# Shaping a minibinder for the helical surface of MobC

The binder covers a long, mostly helical surface on MobC, a plasmid mobilization relaxosome protein from Eubacterium. Leucines and methionines line the middle, an aromatic patch lies at one end, and small nonpolar residues gather near a tyrosine at the other. Lysines and arginines dot the edges.

Target sequence: MRTRTVDIHFRMTPSEAKRLDANVKKTGLNRSEYLRAIVEGKQIHEKPDKAFYECMDQLRGIGVNLNQIAAKANVLGFVDQPQYEKEASRLRQFMMAVKDKYLDIK

Starting binder, 88 residues: MSKEEREERLEELREYLREMREKYGRNPGGRIPYIQVMLYEILLDLYMEFRNSNDEFAEPFLSVYKSILKNSPVLSPEEKKLFIKLLD

A model of the two together, with the target as the first chain:
Amino acid sequence: MRTRTVDIHFRMTPSEAKRLDANVKKTGLNRSEYLRAIVEGKQIHEKPDKAFYECMDQLRGIGVNLNQIAAKANVLGFVDQPQYEKEASRLRQFMMAVKDKYLDIK
Amino acid sequence: MSKEEREERLEELREYLREMREKYGRNPGGRIPYIQVMLYEILLDLYMEFRNSNDEFAEPFLSVYKSILKNSPVLSPEEKKLFIKLLD
Repeated sequence: MRTRTVDIHFRMTPSEAKRLDANVKKTGLNRSEYLRAIVEGKQIHEKPDKAFYECMDQLRGIGVNLNQIAAKANVLGFVDQPQYEKEASRLRQFMMAVKDKYLDIK
Repeated sequence: MSKEEREERLEELREYLREMREKYGRNPGGRIPYIQVMLYEILLDLYMEFRNSNDEFAEPFLSVYKSILKNSPVLSPEEKKLFIKLLD
């Protein structure tokens, strides 16, 4: 049994429609669900894109490298300081970039 | 688990990490553990920010954070188990 019986029609420019569909795709909703959510004032959560998962792969790699350098230092009694500082710097820079791109912290 | 319970657990983890970092900061030769724990604190802060913003992003981030903690050379097995439990 249908609960939605009212049809709404309107026209958009091609660029408007492209923008709408791109935004809809980010949410994992269909067009109607997206538009209804907007009208109802609901929060719409974006899904992670491919770039975000690639960022997570990079984070994992940096974390592995830092752990390996520290573990080697524990065994050998000395540390490859330049390599450790390089990886620590990469992690900090990566975290700042992630904050700027995916978290609205500013 | 409720958002409030998660927040309490994550604050418990944050405080534990802060105390660890301060302890290493007072000891000669604690430089690497100090930096490692500091990085775990930063990662926790990011995780908490993702959880407050969008759970969809928080889950992939958490997976990586857990992996880093499980393989940490500065955490005891007991600390790893505790930290993973607090993140769950």

Binder helix 2 runs from target Y84 past M95 to L103, and binder helix 3 runs from target P48 past M56 to N67. Structures and effects alike are computed: a prediction, not an experiment, decides each outcome. Each trial changes the best design so far, called the reference, and is judged against it.

## The aromatic patch around target F52

Trial 1 combines I32F, F50Y and F57W. Binder I32 touches target A70, V79 and Y84, binder F50 meets target F52, V98, Y102 and L103, and binder F57 lies against target K47, P48, F52 and Y102. Predicted affinity is much lower. The new Y50 and W57 both hydrogen-bond to the target backbone, but the binder shifts and its E49 loses a salt bridge to target K99. The added bulk may not fit the original arrangement.

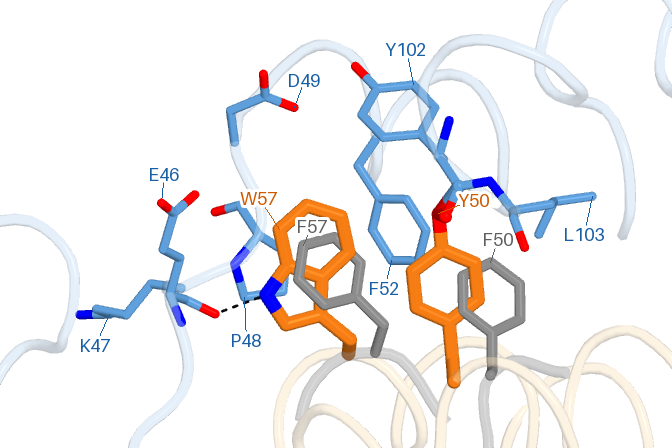
F57W and F50Y near target E46, F52, Y102 and L103, with old side chains gray, new ones orange and target residues blue. Only one of the repeated predictions is pictured each time, with dashes for its possible hydrogen bonds; some don't hold up in repeat predictions, and the text doesn't count them.

Trial 2 makes F57Y, P60F and S67D. Next to the F57 site, binder P60 rests on target F52 and Y53, while binder S67 grazes target R60. The variant underperforms in silico. Binder F60 reaches target M56 and binder D67 forms a salt bridge with target R60, but Y57 loses target K47 and binder V64 loses target M56. A large residue at 60 may disturb its neighbours' fit.

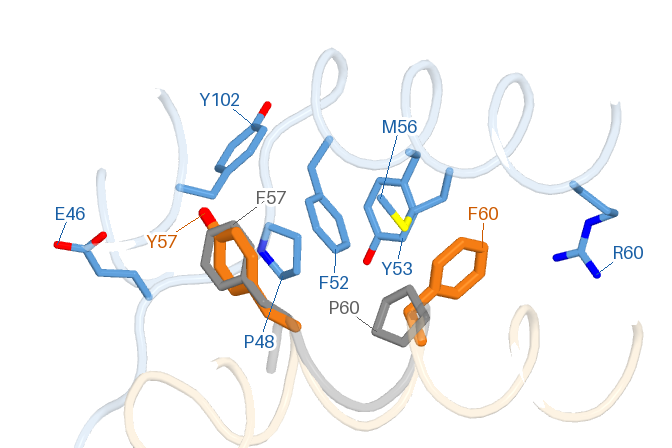
F57Y and P60F beside target P48, F52, Y53 and M56.

Trial 3 pairs F50L, in the aromatic patch, with S72Y, where serine only brushes target N67. Predicted binding is reduced. Of the phenylalanine's partners, the new leucine keeps only target L103, and the tyrosine makes little contact. Leucine is hydrophobic, but it probably cannot span the patch as a ring does.

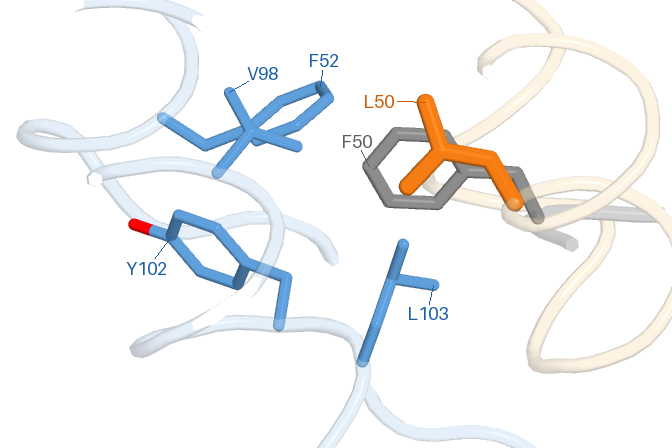
F50L among target F52, V98, Y102 and L103.

Trial 4 replaces both binder rings that touch target F52 and Y102, through F50L and F57K. The predicted effect is strongly negative. Binder L50 again reaches only target L103, the lysine retains target P48, F52 and Y102, and binder N54 loses its hydrogen bond to the backbone of target E46. A positive charge in a greasy site beside target K47 may compound the loss at 50.

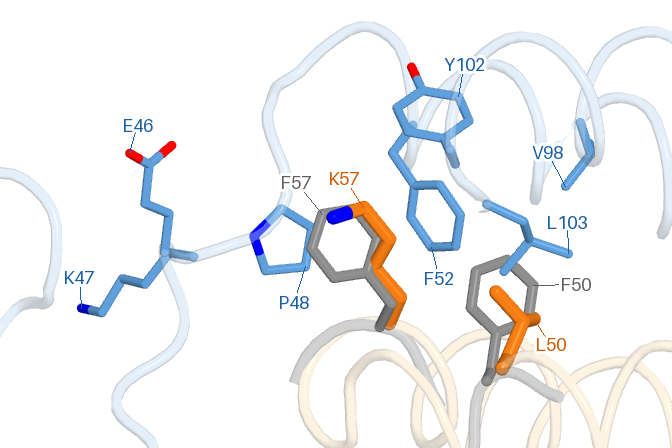
F57K and F50L with target K47, P48, F52, Y102 and L103.

Trial 5 changes the same two rings with F50H and F57H, and adds N71H, whose original backbone hydrogen-bonds to target N67. Predicted affinity falls sharply. The binder cannot be placed reliably, so its new contacts are unknown. Histidine may be too small and polar for this patch. The starting design is still the reference.

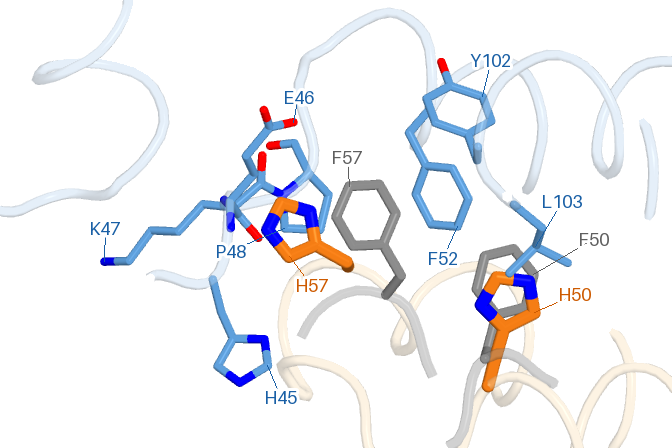
F57H and F50H, laid onto the reference pose, near target P48, F52, Y102 and L103.

## The edges near target Y84, R92 and K47

Trial 6 introduces E8R, I32K and I42E. Binder E8 has no lasting target contact, I32 touches target A70, V79 and Y84, and I42 leans on target M95. The variant outperforms the reference in silico and replaces it, so all three changes carry forward. Binder E42 forms a salt bridge with target R92, binder L39 gains target L66 and R92, and K32 only skims target Y84. A polar residue may suit the surroundings of that arginine, although no change is tested alone.

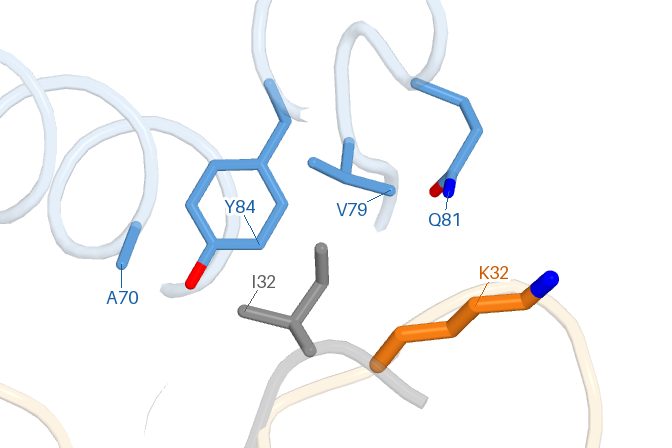
I32K near target A70, V79, Q81 and Y84.

Trial 7 tests L46F and E56G. Binder L46 touches target M95 and K99, while binder E56 touches target P48 and forms a salt bridge with target K47. Predicted binding is essentially unchanged. The phenylalanine adds target V98, and the glycine gives up the salt bridge. Either the two effects cancel or neither matters much. Like any neutral variant, this one is not carried forward.

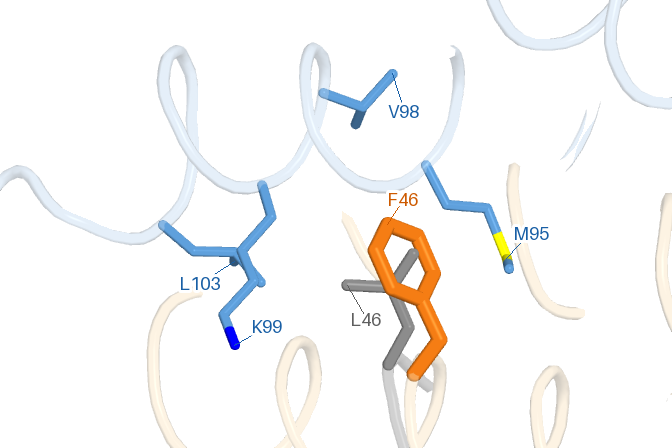
L46F beside target M95, V98, K99 and L103.

## The aromatic patch and the binder's loops

Trial 8 brings together M38E, F57R and P60I. Binder M38 grazes target R92, F57 spans target E46, K47, P48, F52 and Y102, and P60 meets target F52 and Y53. The set is predicted to be deleterious. Binder E38 pairs with target R92 and I60 adds target P48 and M56, but the new arginine loses target E46 and K47. Binder E56 also loses its salt bridge. Positive charge at 57 or crowding at 60 could outweigh the gains.

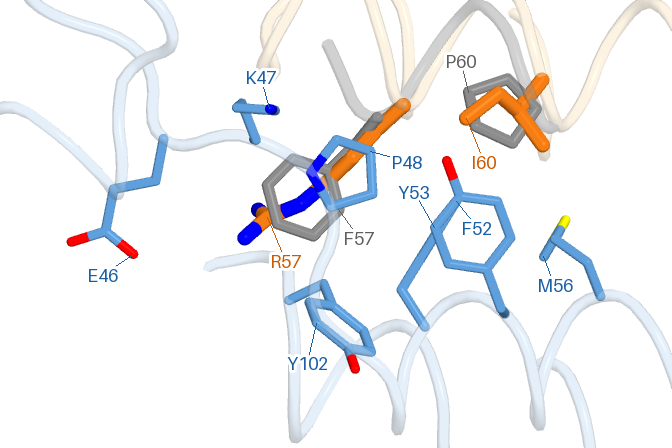
F57R and P60I with target K47, P48, F52, Y53 and M56.

Trial 9 revisits F57Y and P60F around target F52 and adds V64L, where valine contacts target M56, L59 and R60. Predicted binding is greatly reduced. No dependable arrangement emerges, so contacts cannot explain the result. Enlarging three side chains on one helical face may keep the helix from settling against the target.

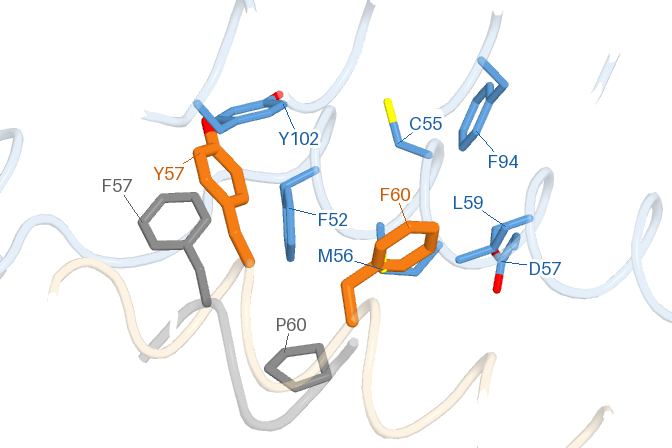
F57Y and P60F, laid onto the reference pose, near target F52, M56, L59 and Y102.

Trial 10 makes R31Q and E56D. Binder R31 lightly contacts target N74, and binder E56 pairs with target K47. The predicted effect is neutral. The glutamine finds no steady partner, while the shorter aspartate preserves the salt bridge and the contact with target P48. Little of substance seems to change.

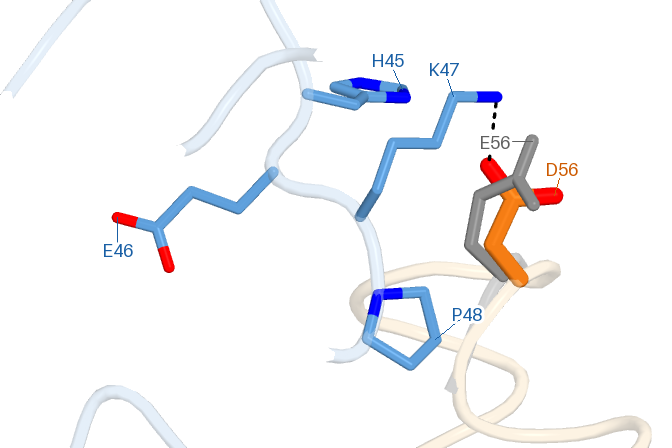
E56D beside target H45, E46, K47 and P48.

Trial 11 combines E49D and F50Y. Binder E49 forms a salt bridge with target K99, and F50 sits among target F52, V98, Y102 and L103. Predicted affinity is lower. The salt bridge and all the ring's partners survive, so the contacts offer no clear explanation. Possible costs are a partly buried hydroxyl group or the shorter reach of aspartate.

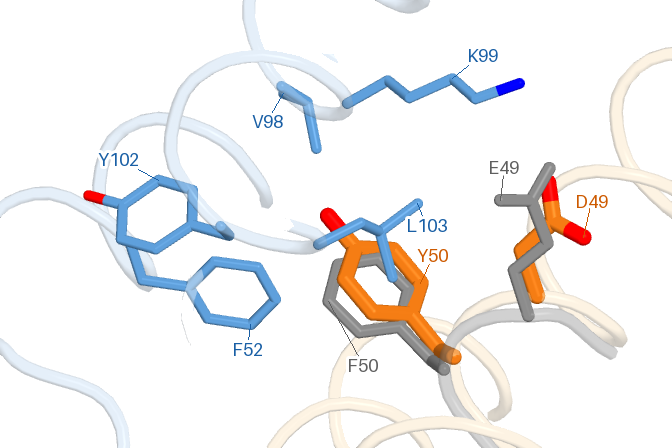
F50Y and E49D near target F52, V98, K99, Y102 and L103.

Trial 12 places leucines in two binder loops, with R31L and P73L. R31 brushes target N74, while P73 touches target N67, A70 and A71 and makes a backbone hydrogen bond to target N74. The pair underperforms in silico. Binder L31 makes only faint contacts, and L73 keeps the proline's packing but loses the hydrogen bond. Binder Q36 also loses its bond to target N67. Proline's rigidity may help hold this loop in position.

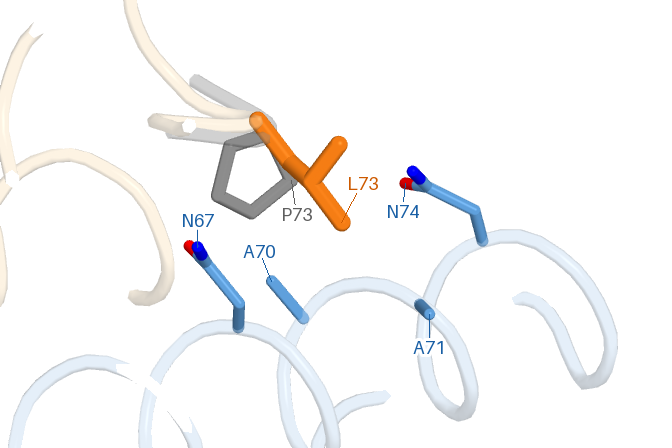
P73L against target N67, A70, A71 and N74.

Trial 13 shrinks three side chains through I35G, L44A and F57L. Binder I35 touches target Y84, L44 has no steady target partner, and F57 occupies the aromatic patch. Predicted binding is about unchanged. The glycine's backbone hydrogen-bonds to target Y84, and the new leucine still covers target P48, F52 and Y102. A nonpolar side chain without a ring can apparently serve at 57.

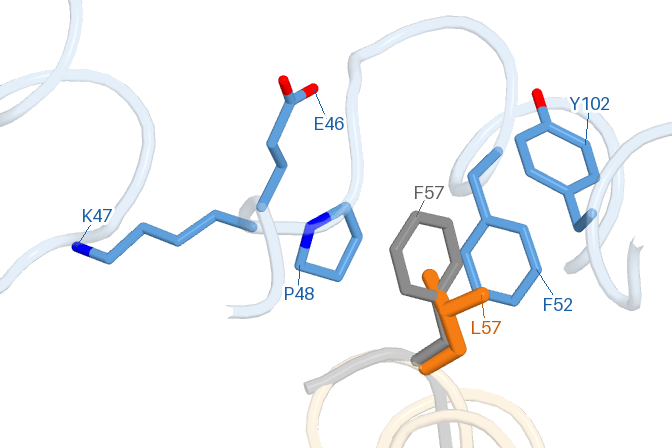
F57L with target E46, K47, P48, F52 and Y102.

Trial 14 consists of L43Q, N54Y and F57Y. Binder L43 touches target L59 and M95, N54 touches target H45 and bonds to the backbone of target E46, and F57 lies in the aromatic patch. The combination is predicted to be neutral. Binder Q43 keeps target M95, Y54 turns to target L103, and Y57 retains most of the phenylalanine's partners. Since tyrosine is tolerated here, suspicion in trials 2 and 9 shifts toward their other shared change, P60F.

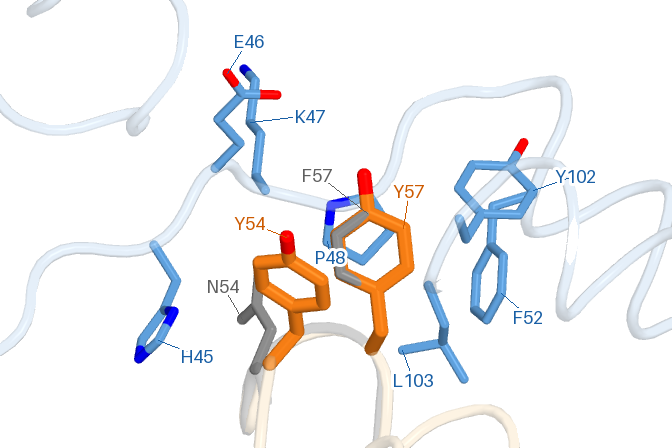
F57Y and N54Y near target H45, P48, F52, Y102 and L103.

## The track of binder helix 2

Trial 15 makes L39F and L46E. Binder L39 contacts target L66, A88, L91 and R92, and binder L46 contacts target M95 and K99. Predicted affinity stays about level. The ring adds target Y84 and the glutamate forms a salt bridge with target K99, but binder L43 loses target M95 and binder F50 loses target Y102. Local gains may be offset further along the helix.

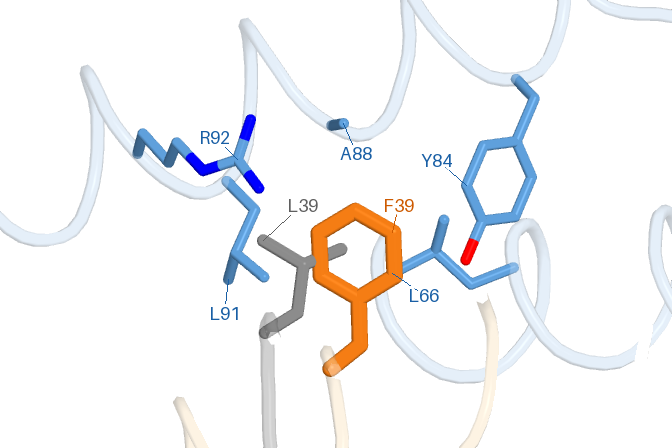
L39F among target L66, Y84, A88, L91 and R92.

Trial 16 pairs E42Q with L46S, changing the salt-bridge partner of target R92 and the leucine against target M95 and K99. The predicted effect is negligible. The glutamine hardly reaches target R92, and the serine hydrogen-bonds to target K99. The salt bridge appears dispensable in this setting, which cautions against crediting it alone for trial 6.

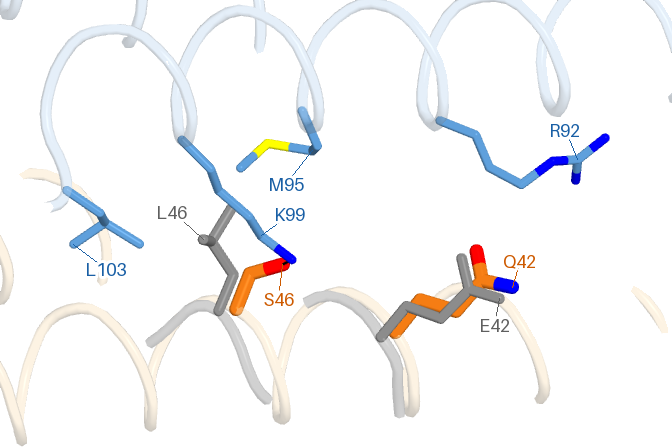
L46S and E42Q beside target R92, M95, K99 and L103.

Trial 17 tests Q36F and D55E. Binder Q36 hydrogen-bonds to target N67 and Y84, and binder D55 grazes target H45. Predicted binding is improved, and both changes enter the new reference. Binder F36 nestles among target I69, A70, V79 and Y84, while E55 has no steady contact. The preceding binder loop also engages: G30 makes a backbone hydrogen bond with target V79, R31 meets target G77, and K32 touches target V79. Filling this nonpolar hollow is the likeliest reason, though the two changes are not separated.

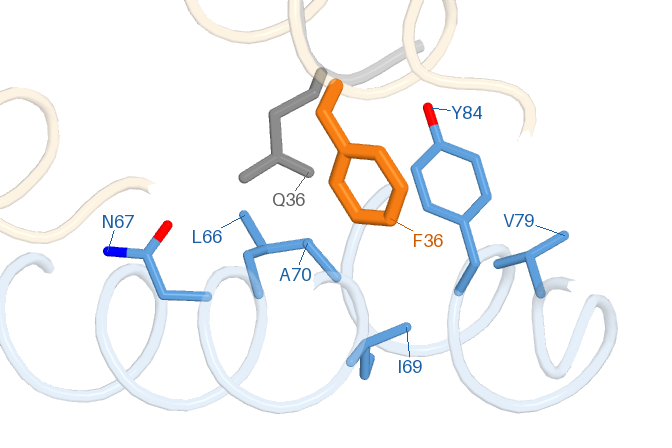
Q36F with target N67, I69, A70, V79 and Y84.

Trial 18 trims two residues with I35V and V74A. Binder I35 lies against target V79 and Y84, and binder V74 only skims target A70. The pair is predicted to be neutral. The new valine keeps both the contact and the backbone hydrogen bond with target Y84, and the alanine remains peripheral. Several contacts with target V79 disappear, perhaps balanced by gains such as binder F36 reaching target L66.

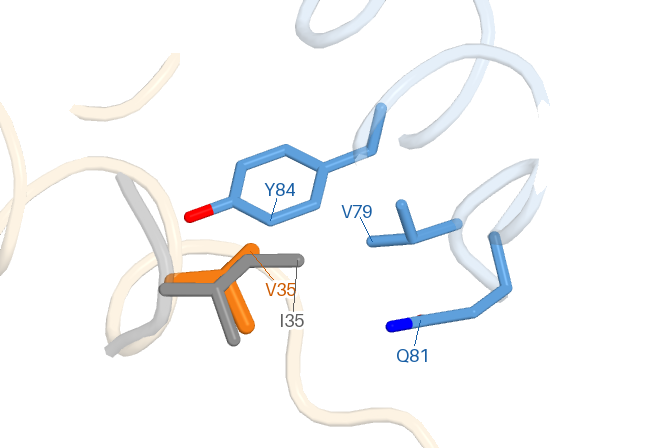
I35V near target V79, Q81 and Y84.

Trial 19 combines E42W, S53V and E56R. Binder E42 and E56 form salt bridges with target R92 and K47 respectively, and binder S53 brushes target L103. The predicted effect is negative. The tryptophan covers target L91, R92 and M95, the valine meets target L103, and the arginine bonds to the backbones of target T27 and H45. Both salt bridges are gone, however, as are the binder's loop contacts with target G77 and V79. Added bulk and positive charge along a basic edge may unsettle the fit.

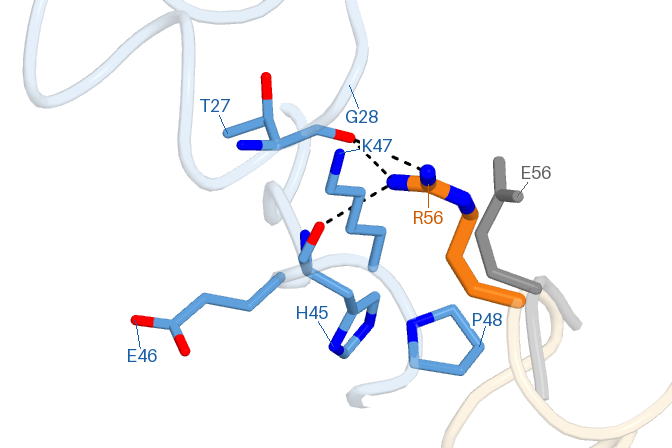
E56R beside target T27, H45, E46 and K47.

## The interface as a whole

The best design comes from trial 17. It carries E8R, I32K, Q36F, I42E and D55E, and its predicted affinity is much higher than that of the start, with a confidently modelled interface.

Final binder: MSKEERERRLEELREYLREMREKYGRNPGGRKPYIFVMLYEELLDLYMEFRNSNEEFAEPFLSVYKSILKNSPVLSPEEKKLFIKLLD

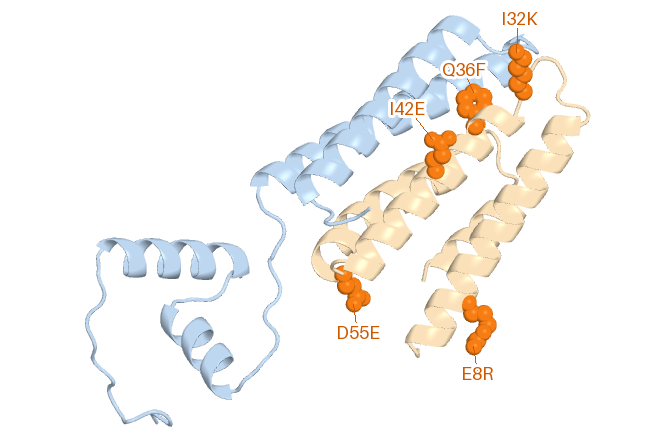
The final complex, with the target pale blue, the binder pale orange and side chains that differ from the start as orange spheres.

The predictions favor a binder with hydrophobic anchors at both ends, although every trial changes several residues, so single-position roles are inferences. At one end, binder F36 fills the hollow formed by target I69, A70, V79 and Y84. At the other, binder F50 and F57 share target F52 and Y102. Every variant lacking F50 underperforms in silico, whereas position 57 can accept leucine or tyrosine. Between the anchors, binder L39, L43, F61 and V64 cover the target's leucines and methionines.

At the edges, the predictions favor acidic or neutral residues facing target K47, R92 and K99, with glutamates at binder positions 42, 49 and 56 in the best design. The salt bridges from 42 and 56 each seem expendable, and binder positions 35 and 46 tolerate varied side chains.

The predictions disfavor designs that replace binder F50, put positive charge at 56 or 57, enlarge P60 or exchange P73 for leucine. They also give little reward for an extra hydrogen bond or salt bridge that comes at the expense of the surrounding fit.